# A nanobody against a reverse transcriptase-like protein

The target is a reverse transcriptase-like protein from Bacillales: MEVFVDGASAGNPGPSGAGIVLKAEGIYEQFAIPLAVMTNHEAEFIAIKLGLEEAIKKQATLIRLYSDSKVAIEAIHKRHAKNPLFKPHLEAILEMADSFELFFAEWRNVSQNKQADQLARQAIKKQKQPGVK

The starting nanobody, numbered sequentially along its chain: QVQLVESGGGLVQAGGSLRLSCAASGFTVSDRASGWYRQAPGKEREFVAAILGSGDSTYYADSVKGRFTISRDNAKNTVYLQMNSLKPEDTAVYYCAVKREGRGSRGGGYLYWGQGTQVTVSS

A model of the two together, with the target as the first chain:
């Protein structure tokens, strides 16, 4: 299963969103998930966490994770994050990665992750509800 | 001592075939999920193929489906990648990865990696 994720923030910090695309044989699912006020980096880690949670629900066995966050991908490869704000997210990510039979995490530039980026921005727009709460 | 050693790379003309080998020492590849990745100069590392622990489930990148075959020989403790109908776009360093296995390991994707073998496909 391919899992494309993107975290976006409208400000630093600001209203944030996660975009997730799941792709496999007979599966193509998209999620636009509103997040709290946070930085873009934290939103990237949370988007990965949420993407892997959806993949677990699909009972996936092979995961190929794609993110345009070098900070998050390097933290996964090193199994370490210096920033205490990212450590709990990384720990959850690594625990879920261990539950799959095989897990790969790869960086991709934003042009190779456009659908997840668009979903993350849509999730932010949902929070800016003109005339409705 | 755990080691993975790739071999079988080289120069081949387009349309040709190569078989890559990934020989393991210090552990057995039986029942271990394994895969092949590749990296061309100036490009990101990309998935090529995987074989799951049972050996019955195999996965391929769309760019190699129908041309490449992953397999495992438990008697030789070796993972293979048969590459047929090679294209210039297949030119890369090819890396073998084998799951370390281990409930209670430090996380999924905890893999042994080889050093890589160069494949060059000329037009």
């Amino acid at each position: 299963m391919e899992v494309f994720v993107d975290g976006a923030s409208a400000g630093n910090p600001g209203p944030s969103g996660a975009g997730i695309v799941l792709k496999a044989e007979g599966i193509y699912e998209q999620f636009a998930i509103p997040l709290a006020v946070m930085t873009n980096h934290e939103a990237e880690f949370i988007a990965i966490k949420l993407g892997l949670e959806e993949a677990i629900k699909k009972q996936a066995t092979l995961i190929r994770l794609y993110s345009d966050s070098k900070v998050a991908i390097e933290a996964i490869h090193k199994r370490h994050a210096k920033n205490p704000l990212f450590k709990p997210h990384l720990e959850a990510i690594l625990e879920m990665a261990d539950s799959f039979e095989l897990f790969f995490a790869e960086w991709r530039n934003v042009s190779q992750n456009k659908q997840a980026d668009q979903l993350a921005r849509q999730a932010i727009k949902k929070q800016k509800q003109p005339g409705v709460k | 001592q755990v080691q993975l050693v790739e071999s079988g790379g080289g120069l081949v003309q387009a349309g040709g075939s190569l078989r890559l080998s990934c020989a393991a020492s210090g552990f057995t590849v039986s029942d271990r999920a394994s895969g092949w990745y590749r990296q061309a100069p100036g490009k990101e590392r990309e998935f090529v193929a995987a074989i799951l622990g049972s050996g019955d489930s195999t996965y391929y990148a769309d760019s190699v489906k129908g041309r490449f075959t992953i397999s495992r020989d438990n008697a030789k403790n070796t993972v293979y990648l048969q590459m047929n109908s090679l294209k210039p776009e297949d030119t890369a360093v090819y890396y073998c990865a084998v799951k370390r296995e281990g409930r209670g390991s430090r996380g999924g994707g905890y893999l042994y990696w080889g050093q890589g073998t160069q494949v060059t496909v000329s037009s």

Nothing here is measured experimentally: all structures and binding effects are computational predictions.

## The binding loops near the target's Leu62 and Arg79

Do the binder changes Ser34Gly, Tyr59Ile and Gly102Lys hurt binding? Yes, predicted binding suffers badly, and no reliable pose emerges. Ser34 grazes the target's Leu102, Tyr59 rests on its Leu62, and Gly102 has no steady partner. Losing the aromatic cover over Leu62 may matter, but the changes cannot be separated.

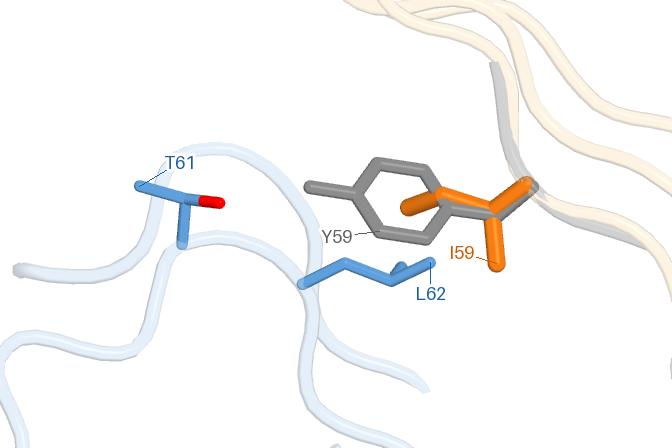
Tyr59Ile overlaid on the earlier pose by the target's Thr61 and Leu62, with the old side chain gray, the new orange and target residues blue. Here and below, any dashes link polar atoms that lie close in one sampled model; the discussion ignores those that don't recur across predictions.

Are Tyr59Thr, Arg106Leu and Gly108Ala likely to reinforce the interaction? No, they likely undermine it severely, leaving the pose uncertain. Tyr59 again loses its ring, while in CDR3 the original Arg106 only brushes the target's Arg79, and Gly108 its Ala97, Asp98 and Phe103. The starting design remains the current lead.

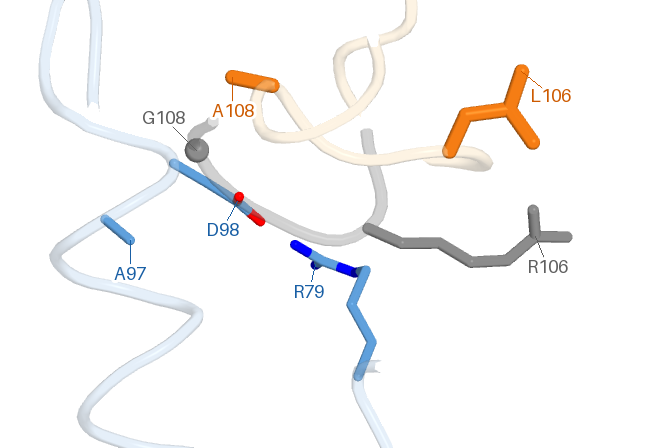
Arg106Leu and Gly108Ala with the target's Arg79, Ala97 and Asp98.

Is the mutant with Gly102Asn, Gly107Tyr and Gly108Trp a gain or a loss? Seemingly a large loss, with no dependable predicted pose. These CDR3 glycines touch little, Gly107 just skimming the target's Arg79 and Asp98. Replacing all three may restrict how the loop bends.

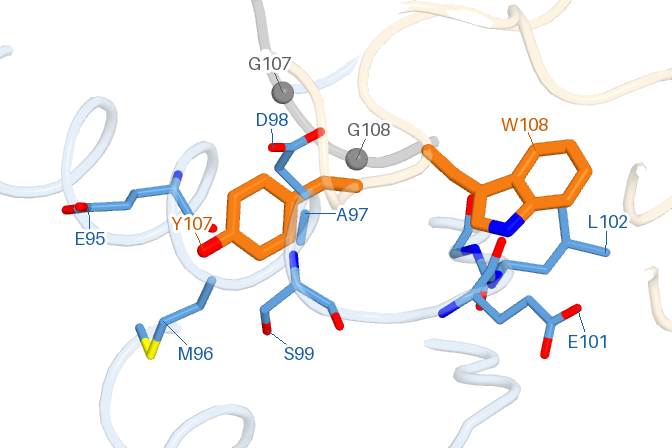
Gly107Tyr and Gly108Trp overlaid near the target's Ala97, Asp98 and Phe103.

Arg106Asn, Gly107Asn and Gly108Asn: keep or toss? Toss; predicted binding worsens sharply. Asparagine could offer hydrogen bonds where this stretch lightly touches the target's Arg79 and Asp98, but no trustworthy pose shows any.

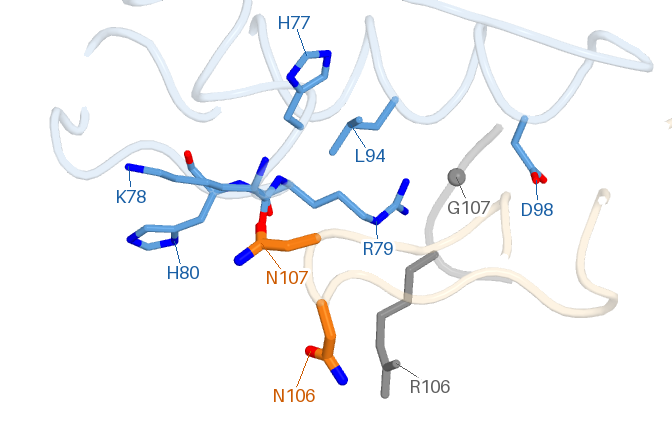
Gly107Asn and Arg106Asn overlaid near the target's Arg79 and Asp98.

Which way does Gly107Ile alone shift affinity? Downward, and steeply, by prediction. Glancing contacts with the target's Arg79 and Asp98 give way to an uncertain pose. Glycine's value here may lie in backbone freedom, which branched isoleucine restricts.

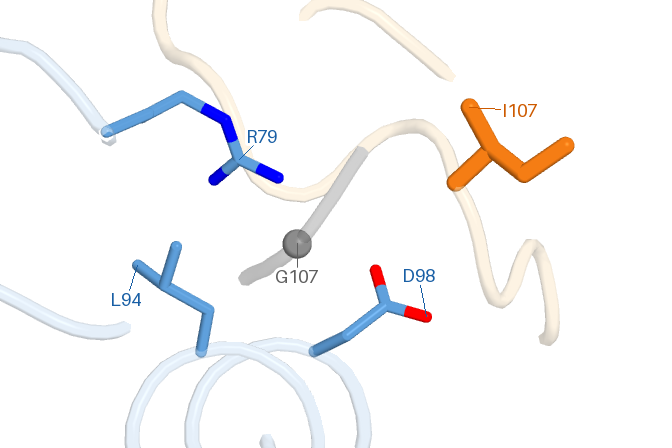
Gly107Ile overlaid near the target's Arg79, Leu94 and Asp98.

## CDR2 and CDR3 around the target's Asp98 and Glu101

Do Ser34Ile, Leu52Tyr and Arg106Glu harm binding? Yes, greatly, in the prediction, which finds no convincing pose. The mutant enlarges Leu52, a CDR2 residue lying against the target's Glu101, reverses a CDR3 charge and adds bulk near the target's Leu102. Any of these could contribute.

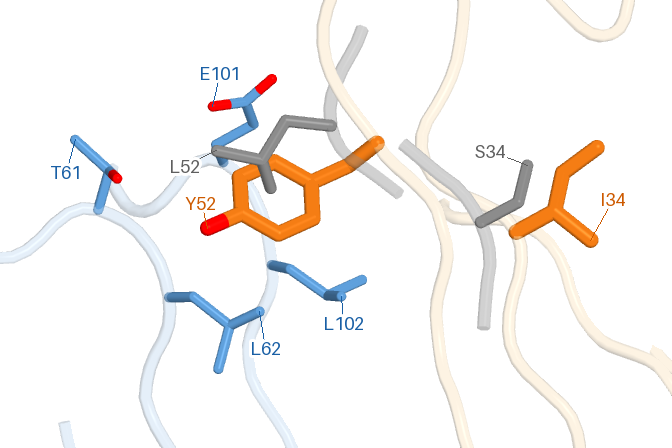
Leu52Tyr and Ser34Ile with the target's Thr61, Leu62, Glu101 and Leu102.

Is Gly108Tyr likely to strengthen the interaction? No, it likely weakens it. Where glycine brushes the target's Ala97, Asp98 and Phe103, tyrosine lies against Arg79, and the binder's Leu52 gains contact with the target's Leu62. Aromatic rings often suit arginine, so these contacts do not explain the loss.

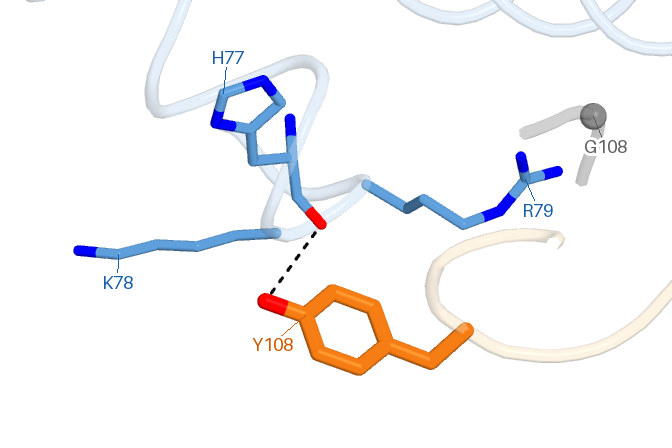
Gly108Tyr with the target's His77, Lys78 and Arg79, the old binder overlaid on the new pose.

Do Leu52Thr, Gly107Lys and Leu111Val amount to a gain or a loss? A heavy predicted loss, without a settled pose. Shortening the leucines may weaken their packing, Leu52 on the target's Glu101 and Leu111 on its Phe104, though Gly107 is also replaced.

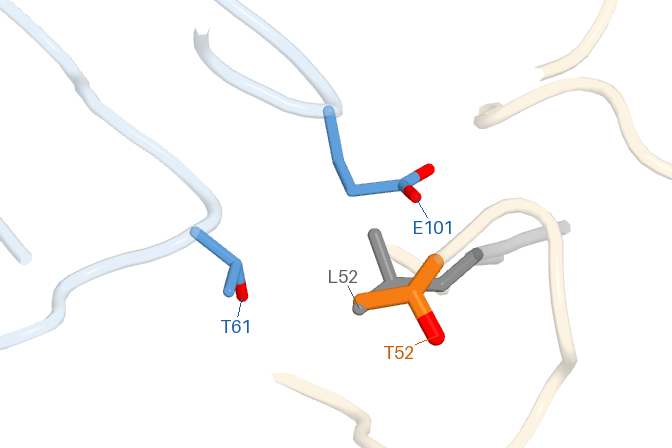
Leu52Thr with the target's Thr61 and Glu101.

Should we keep Ser34Gly, Gly107Ile and Gly109Ser? Toss them; predicted binding worsens. Gly109 barely reaches the target's Ala97 and Phe103, whereas Ser109 hydrogen-bonds to Asp98 through both backbone and side chain. The binder's Leu52 gains the target's Leu62, and positions 34 and 107 keep their faint contacts. Isoleucine can evidently fit at 107, but the new bonds do not deliver a net gain.

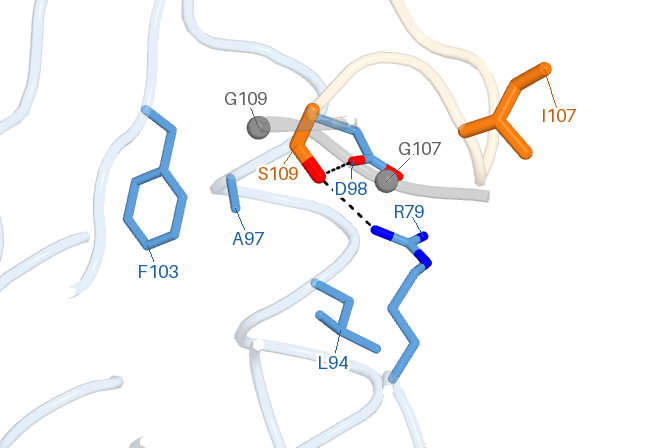
Gly109Ser and Gly107Ile with the target's Arg79, Asp98 and Phe103.

Where do Gly53Ser, Gly107Tyr and Leu111Lys send affinity? Far downward, by prediction, with the pose unresolved. Gly53 normally hydrogen-bonds through its backbone to the target's Glu101, and lysine may poorly replace leucine against the target's nonpolar Phe104. Gly107 changes too, so blame stays uncertain, and the starting design still leads.

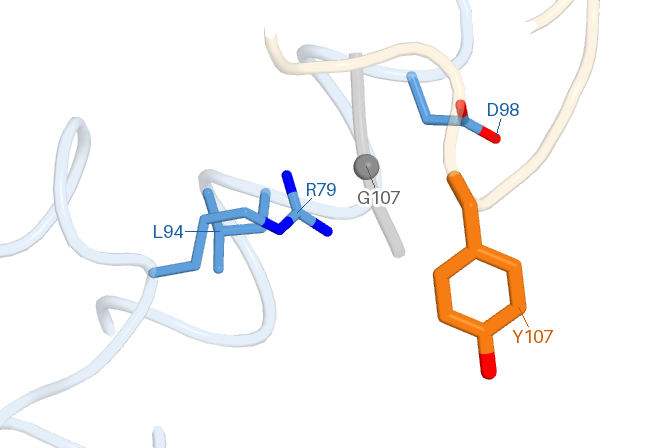
Gly107Tyr overlaid near the target's Arg79, Leu94 and Asp98.

## Around the target's Leu102 and Phe103

Do Ala33Gly, Gly108Gln and Tyr110His hurt binding? No, they are predicted to help, and this mutant becomes the current lead. Tyr110 rests on the target's Arg79; His110 instead packs against Phe103 and hydrogen-bonds to its backbone. Gly33 loosens contact with the target's Glu101 and Leu102, Gln108 has no steady partner, and the binder's Ala50 replaces its Phe47 against the target's Leu62. Histidine's compact, polar ring is a plausible contributor, though not tested alone.

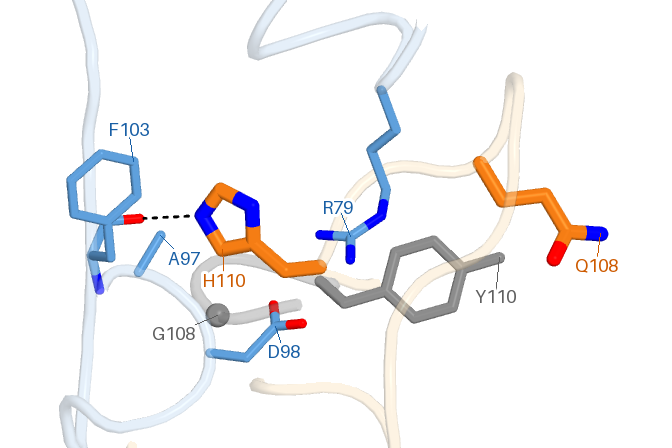
Tyr110His and Gly108Gln with the target's Arg79, Asp98 and Phe103.

Is Gln108Arg likely to reinforce the interaction? Yes, it likely does, and it joins the current lead. Neither side chain holds a steady target contact, although the binder's Phe47 regains the target's Leu62. Attraction to acidic target residues is conceivable, but the contacts leave the gain largely unexplained.

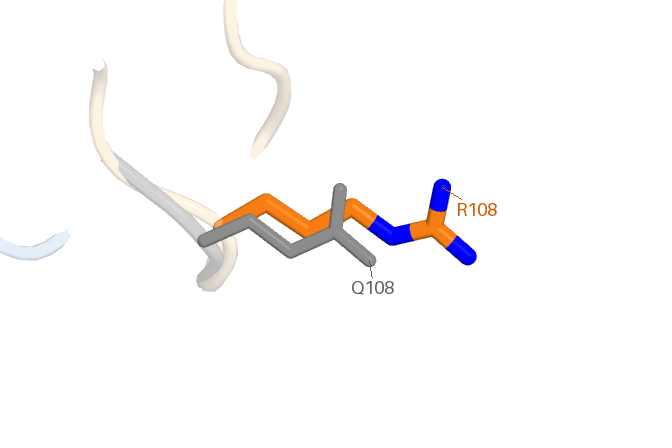
Gln108Arg, with no target residue close enough to draw.

Are Val29Ile, Gly55Glu and His110Pro a gain or a loss? Seemingly a loss, with a shifted predicted pose. Positions 29 and 55 have no steady contacts before or after. Proline gives up histidine's bond and packing at the target's Phe103, merely grazing Arg79 and Asp98. The binder gains contacts with the target's Asp98, Glu101 and Leu102, but its Arg45 loses the target's Glu106 and Arg108, and its Gly104 loses Arg79. Proline, unable to donate a hydrogen bond, is the natural suspect.

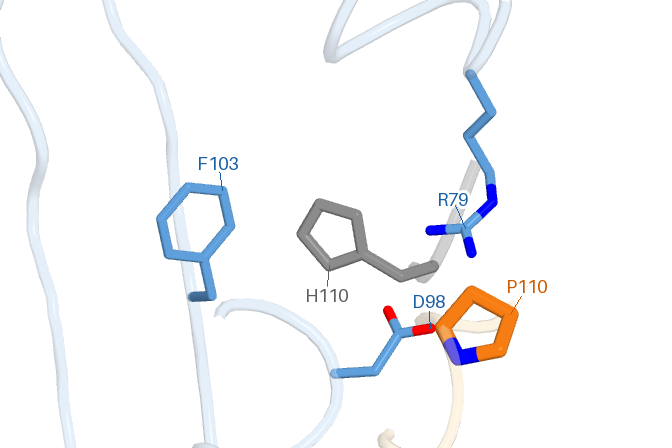
His110Pro with the target's Arg79, Asp98 and Phe103.

Gly104Ser: keep or toss? Toss; predicted binding falls sharply. The binder's Gly104 makes a backbone hydrogen bond to the target's Arg79, while serine only skims Arg79 and Asp98. The salt bridge from the binder's Arg45 to the target's Glu106 also disappears. This CDR3 position may need a backbone shape that favors glycine.

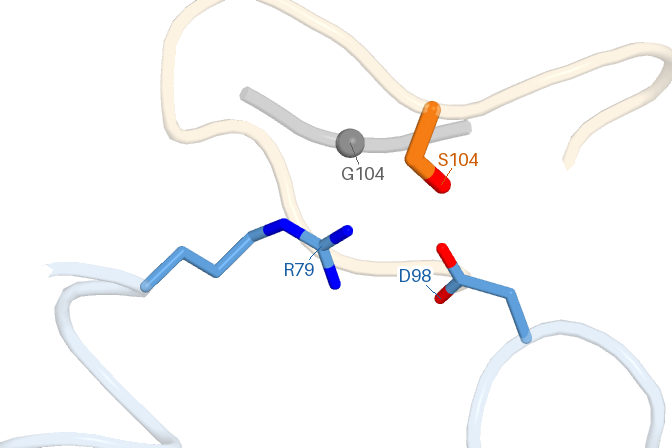
Gly104Ser with the target's Arg79 and Asp98.

Which way do Val29Ile, Ser34Ile and Gly55Glu move affinity? Upward, by prediction, and all three are kept. Ile34, like serine, just brushes the target's Leu102, and the other two make no steady contact, so the effect may be indirect. The binder's Gly33 and Phe47 gain backbone hydrogen bonds to the target's Glu101 and Glu106 respectively, and its Leu52 reaches Leu102. This happens although the binder's Arg45 loses the target's Glu106 and Arg108, and its Arg106 leaves His80. Val29Ile and Gly55Glu also accompanied His110Pro, strengthening the suspicion against proline.

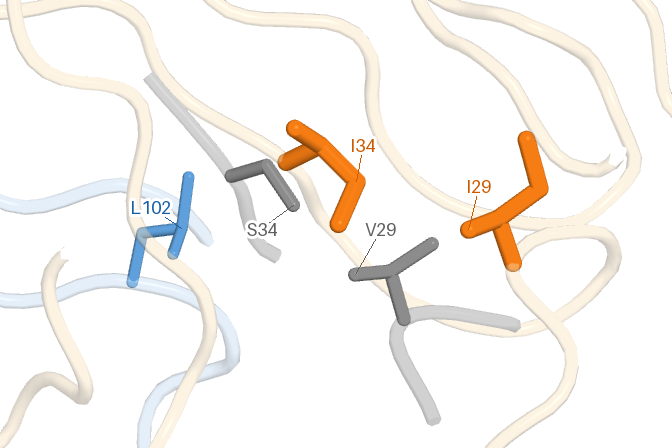
Ser34Ile and Val29Ile with the target's Leu102.

## The whole interface

This last mutant is the best overall, with a confidently modelled interface and far better predicted binding than the start. It carries Val29Ile, Ala33Gly, Ser34Ile, Gly55Glu, Gly108Arg and Tyr110His: QVQLVESGGGLVQAGGSLRLSCAASGFTISDRGIGWYRQAPGKEREFVAAILGSEDSTYYADSVKGRFTISRDNAKNTVYLQMNSLKPEDTAVYYCAVKREGRGSRGRGHLYWGQGTQVTVSS

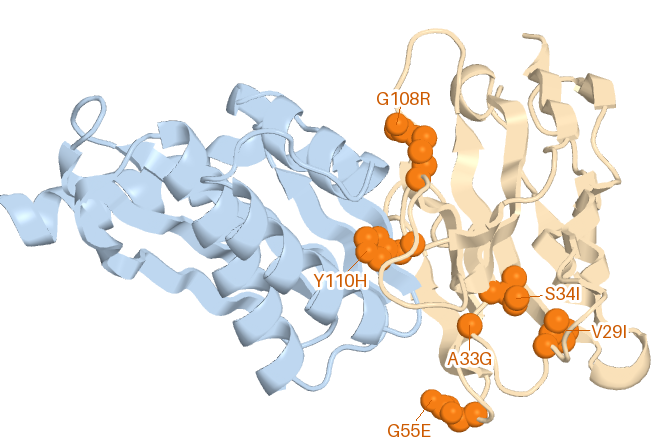
The final complex, with the target pale blue, the binder pale orange and changed side chains as orange spheres.

What does this target want? The predictions favor aromatic and nonpolar cover over two patches. The binder's Tyr37, Leu111 and Trp113, joined by Arg45, pack on the target's Phe104, while its Phe47, Ala50, Leu52 and Tyr59 surround Leu62.

Beside these patches, they favor hydrogen-bond donors. The backbones of the binder's Gly33 and Gly53 engage the target's Glu101, and its Lys99 reaches the backbones of Asp98 and Phe100. In the final model, the binder's His110 still packs on Phe103 but bonds to Arg79 and Asp98. Its Arg108 now forms a salt bridge with the target's Glu74, and its Asp62 another with Lys23.

The predictions argue against replacing the binder's Gly104 or Gly107, against tyrosine at 108 and, less directly, against proline at 110. They also favor keeping Leu52, Tyr59 and Leu111, although these are only ever changed alongside other residues.